Student: Which surface of the target, a bacterial dihydrofolate reductase, does this 94-residue minibinder cover?

Target: MPPPADLEPALALIVAVAENGVIGADNRMPWRLSTDLKRFKAVTWGKPVIMGRKTFQSIGQALPGRTNIIITRDKNFTADNVIVVDSIDQAISEAETAARQTNVSEIIVAGGAEIYRQTIDLADRLYMTTVHATPVGDALFPAIIESEWKTILTDRLRSSDRDSAATTYRVLDRLDGDE

Starting binder: MSENLTFEEAIERRNAAFVEAFEAAFARYEAKLREALTEEEMEELRRVGQKHAASLLPFFKQLRKRPEMTPEQIRSLALRVAASLEAGERGEDY

Tutor: It lies across the target's helix bearing D89, I92 and S93, the stretch from E114 to D124, and the region around R53 and R73. Binder helices 1, 3 and 4 and the C-terminal tail make the contacts. All structures and binding effects here are computed estimates, untested by experiment. Each variant is built on and compared with the best design so far, the reference.

Student: Is I11R/Q62R deleterious to binding of the target?

Tutor: No, it is predicted to be highly advantageous, and it becomes the reference. In binder helix 1, I11 only grazes the target's Q90, whereas R11 forms a salt bridge with its E94. In helix 3, residue 62 trades a hydrogen bond to the target's D124 for one to the D121 backbone, and rests against R174 despite their like charges. Long, positive side chains plausibly suit these largely acidic surroundings, though neither edit can be credited alone.

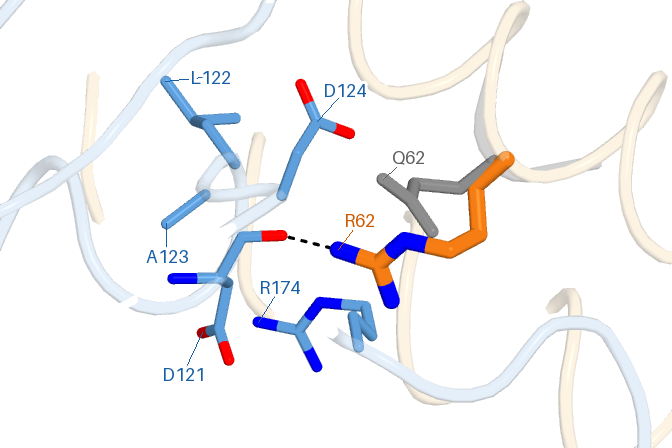
Q62R beside the target's D121, D124 and R174, with the old side chain gray, the new one orange and target residues blue. The close-ups each come from a single predicted structure, whose polar contacts are dashed; the discussion ignores those that don't recur across predictions.

Student: Any binding penalty from R80G/D93S?

Tutor: Yes, a large predicted penalty, with no reliable placement of the binder. In the reference, R80 of helix 4 pairs with the target's D121, while D93 in the tail pairs with its R53 and hydrogen-bonds to T72 and the R73 backbone. Both charges disappear, and glycine may also loosen the helix. Either edit could be responsible.

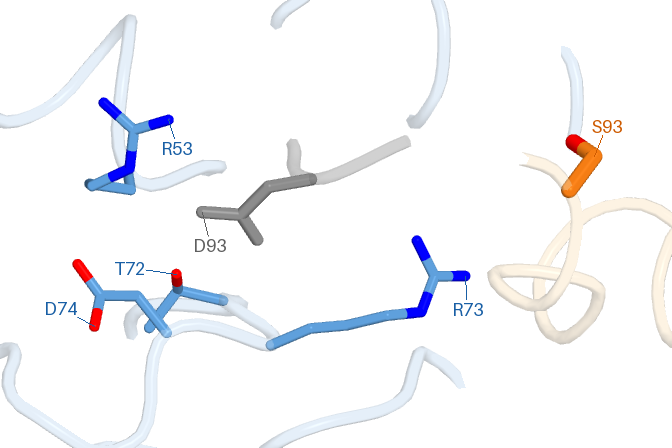
D93S, laid onto the reference pose, near the target's R53, T72 and R73.

Student: Does the F18L variant enhance binding to the target?

Tutor: No, it reduces predicted binding. The F18 ring in helix 1 lies against the target's S93 and E96, while leucine scarcely reaches S93. The smaller side chain seems to give up that contact and offer nothing in return.

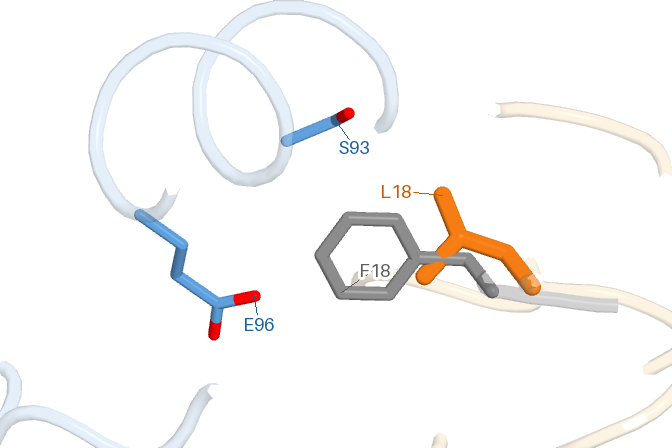
F18L beside the target's S93 and E96.

Student: Does L77K strengthen or weaken the complex?

Tutor: It weakens the modeled complex. L77 in helix 4 only brushes the target's D121. Lysine hydrogen-bonds to that residue's backbone and forms a salt bridge with D176, but comes close to the positive R174. That repulsion, or the lost contact between binder P58 and target L122, may outweigh the new bonds.

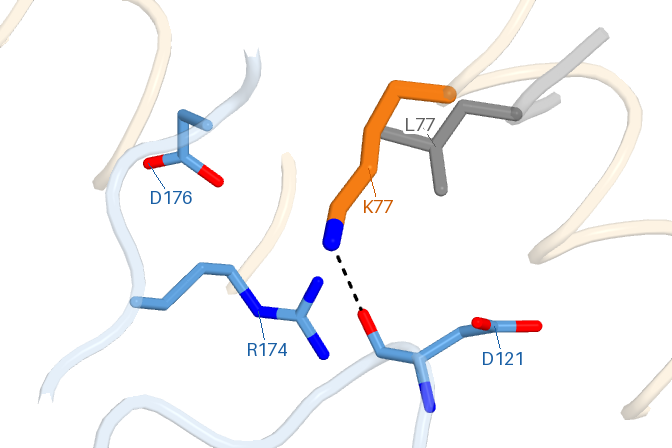
L77K among the target's D121, R174 and D176.

Student: Does L77E/S84P weaken or strengthen binding?

Tutor: It weakens predicted binding greatly, leaving the binder's position uncertain. Both original residues belong to helix 4 and touch the target lightly, L77 at D121 and S84 at R117 and Q118. Glutamate could be repelled by D121, and proline, lacking a backbone NH, could disrupt the helix, but their effects cannot be separated.

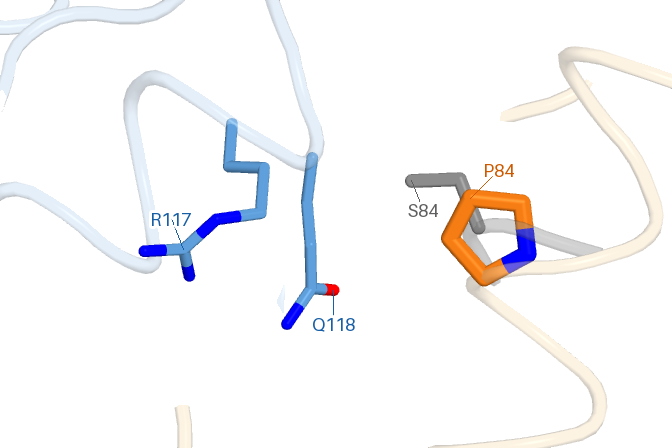
S84P, laid onto the reference pose, near the target's R117 and Q118.

Student: What is the outlook for complex formation with S55A?

Tutor: Complex formation is predicted to be favored, so this is the new reference. S55 in helix 3 hydrogen-bonds to the target's D89 through both backbone and side chain. Alanine keeps the backbone bond and nestles against D89. The hydroxyl appears dispensable, and alanine's preference for helices may help. The gain comes even though binder R11 loses its salt bridge.

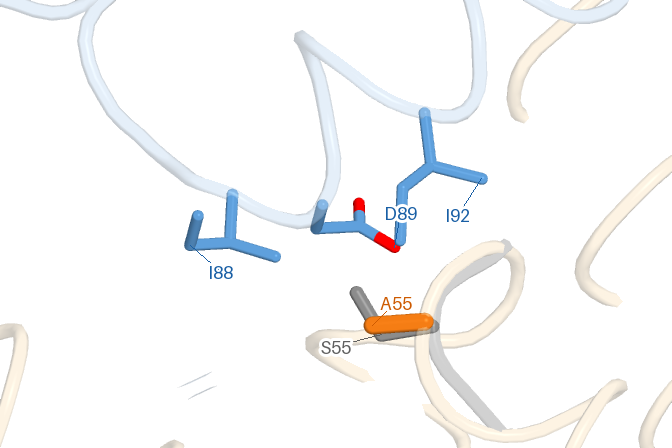
S55A beside the target's I88, D89 and I92.

Student: Is A54S/E92L deleterious to binding?

Tutor: Yes, severely so in the prediction. Binder A54, in helix 3, bonds through its backbone to the target's D89 and sits against I92 and S93, and serine keeps all of that. The tail changes more. E92 has a backbone hydrogen bond to the target's R73, whereas L92 merely skims E114, and binder D93 loses its links to R53 and T72. That suggests a disturbed tail, without clearing the serine.

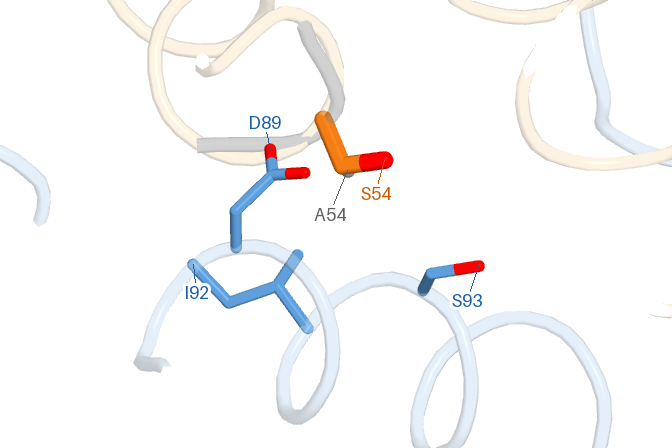
A54S against the target's D89, I92 and S93.

Student: Is there a binding penalty from A54D/K61V?

Tutor: Yes, the predicted penalty is heavy, and no dependable binding arrangement emerges. Aspartate at binder position 54 would put a negative charge beside the target's D89 and hydrophobic I92. Further along helix 3, valine cannot replace the salt bridge from K61 to the target's D124. Both are plausible causes.

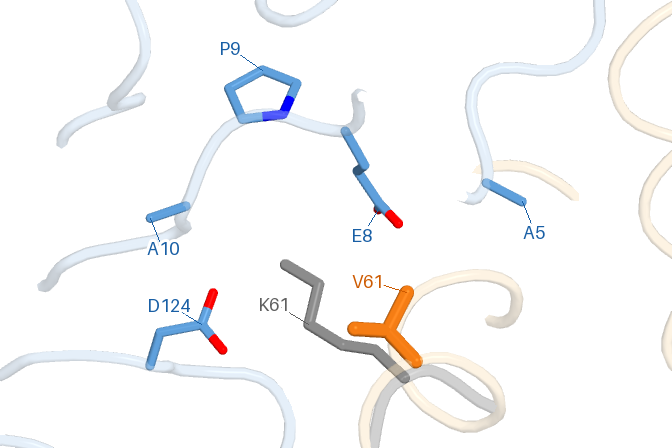
K61V, laid onto the reference pose, near the target's E8, P9 and D124.

Student: Does A54G/R66N enhance binding?

Tutor: No, computed binding drops sharply. Without its methyl group, binder residue 54 loses the backbone bond to the target's D89 and hardly meets I92 or S93. In the loop after helix 3, N66 keeps R66's contact with the target's D176 and adds a hydrogen bond to the G177 backbone, but gives up a positive charge. The contacts point toward the glycine, though it is not tested alone.

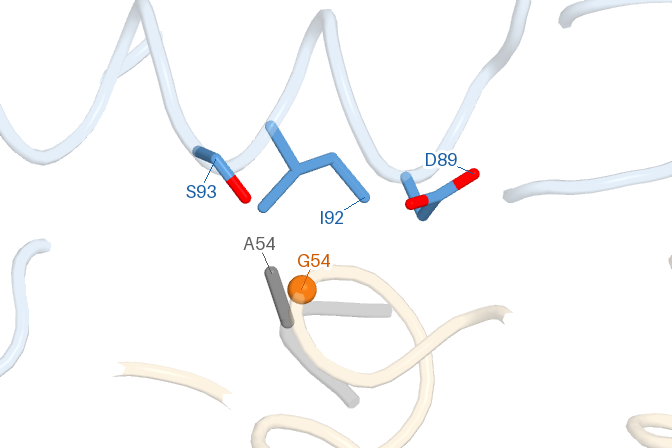
A54G beside the target's D89, I92 and S93.

Student: Does L56V strengthen or weaken the complex?

Tutor: It is predicted to weaken it. Neither side chain at this helix 3 position makes lasting contact with the target, so direct contacts do not explain the result. Beta-branched valine may shift the helix, which would fit binder P58 losing the target's L122 and K65 losing D176 and G177.

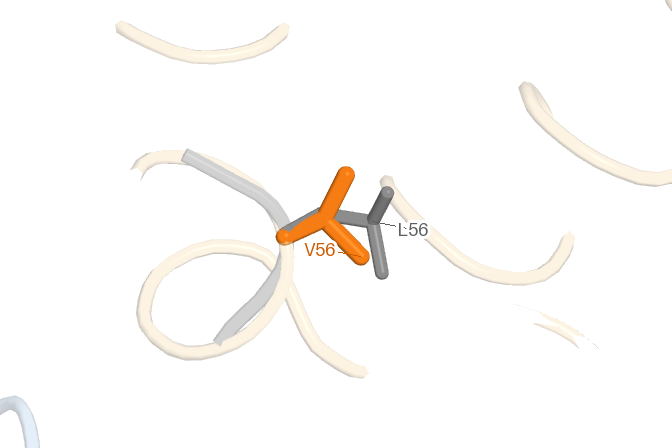
L56V, with no target residue close enough to be drawn.

Student: Does A53P/P58L weaken or strengthen binding?

Tutor: It strengthens predicted binding, and the reference now includes both edits. At the start of helix 3, P53 gives up alanine's backbone hydrogen bond to the target's D89. Within the helix, P58 touches the target's L122, while L58 spans both I92 and L122. Binder R64 also gains a salt bridge with the target's E8. Fuller hydrophobic contact is a likely benefit, and proline generally suits a helix's start better than its middle, but the shares are unknown.

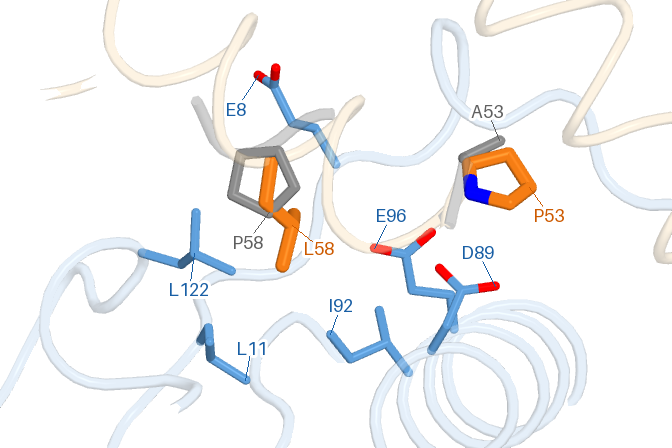
P58L and A53P, with the target's D89, I92 and L122.

Student: How should R14N/K61N affect complex formation?

Tutor: It is predicted to be disfavored. R14 in helix 1 and K61 in helix 3 form salt bridges with the target's E94 and D124, respectively. The asparagines instead hydrogen-bond to its S93 and the backbone of its E8. Short, neutral side chains appear a poor exchange for those charge pairs, though one loss may matter more than the other.

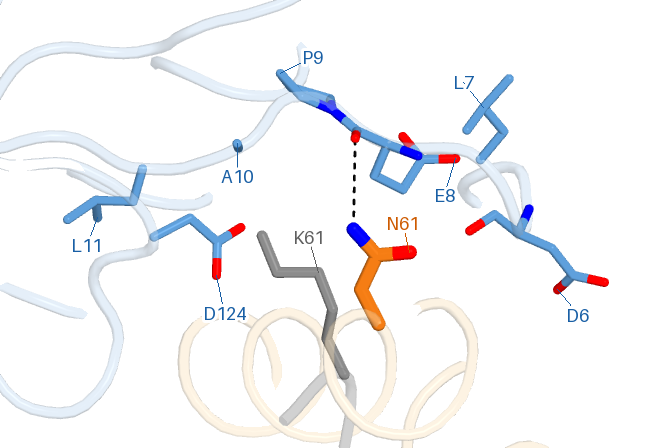
K61N near the target's E8, P9 and D124.

Student: Is V81R/A87P deleterious to binding?

Tutor: Yes, it is expected to be very deleterious. In helix 4, V81 rests on the target's L122. Arginine keeps that contact and bonds to the D121 and L122 backbones, but approaches the positive R174. P87 presses on the target's R117 and Q118, where alanine only grazes R117. Meanwhile binder K61 loses its salt bridge to D124. Repulsion or a proline-distorted helix could cancel the added contacts.

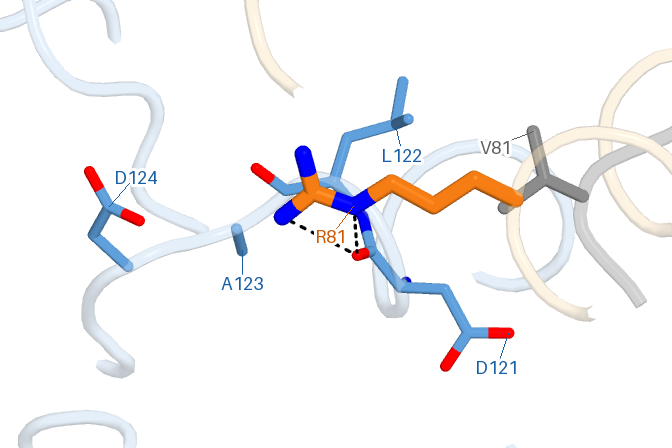
V81R beside the target's D121, L122 and D124.

Student: Any binding penalty from A54W/G88Q?

Tutor: Yes, a steep one in the model. Tryptophan at binder position 54 keeps contact with the target's D89 and I92 and extends to I88, T119 and L122, but the backbone bond to D89 goes. In helix 4, binder Q88 leans on the target's Q118 and lacks glycine's backbone bond to R73, while binder Y94 loses its hydrogen bond to Q118. Bulk at either site may displace closely fitted backbone.

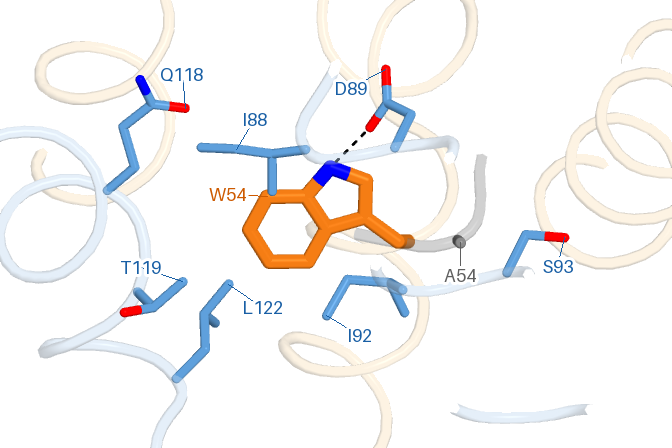
A54W among the target's I88, D89, I92 and L122.

Student: Does T6S/N15F/F18K/S84A enhance binding?

Tutor: Yes, it enhances predicted binding, and all four edits are kept. In helix 1, K18 replaces the ring's contact with the target's S93 by a salt bridge to E96, although R100 is nearby. Unlike the earlier leucine, lysine offers a complementary charge. F15 loses asparagine's hydrogen bond to the target's Q90 and only brushes D89. Binder residue 6 has no persistent target contact either way, and residue 84 in helix 4 still just skims R117 and Q118. The salt bridge is an appealing explanation, but no variant isolates it.

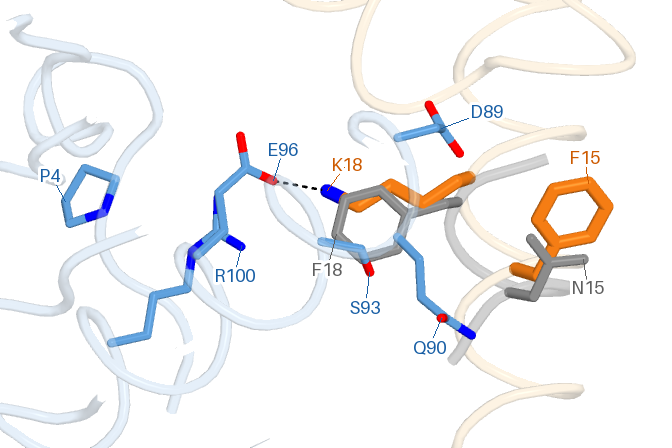
F18K and N15F, with the target's D89, Q90, S93, E96 and R100.

Student: Which design is best overall?

Tutor: That last variant, which carries T6S/I11R/N15F/F18K/A53P/S55A/P58L/Q62R/S84A. It is predicted to bind far better than the starting binder, with a confidently modeled interface.

Final binder: MSENLSFEEARERRFAAKVEAFEAAFARYEAKLREALTEEEMEELRRVGQKHPAALLLFFKRLRKRPEMTPEQIRSLALRVAAALEAGERGEDY

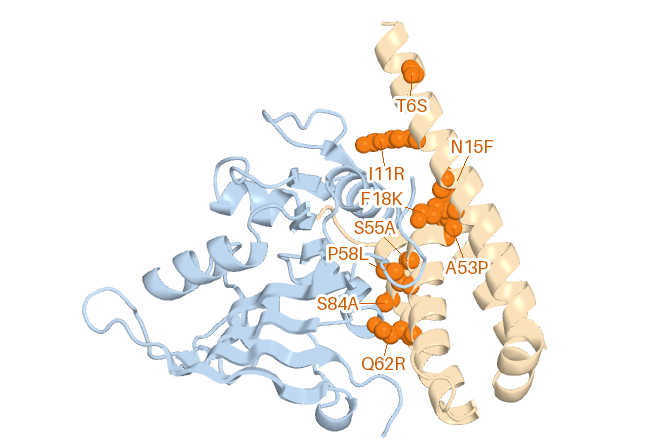
The final complex, with the target pale blue, the binder pale orange and side chains that differ from the start as orange spheres.

Student: So what does this target want from a binder?

Tutor: The predictions favor a small hydrophobic center ringed by complementary charges. Binder A54 and A55 bring their backbone up to the target's D89, while L58 and V81 cover its I92 and L122. Around them, long positive side chains meet the target's acids: R11 and R14 with E94, K18 with E96, K61 and R62 with D124, R64 with E8, and R80 with D121. The opposite charge suits the tail, where binder D93 meets the target's R53, and Y94 lies on its I71, E114 and I115.

The models disfavor stripping those charges, putting proline into helix 4, or replacing L56 with valine. Every variant altering A54 fares much worse, although each carries a second edit, so alanine is the safest choice there. Positive charge at binder positions 77 or 81, near the target's R174, also deserves caution, since both variants add bonds yet lose predicted binding.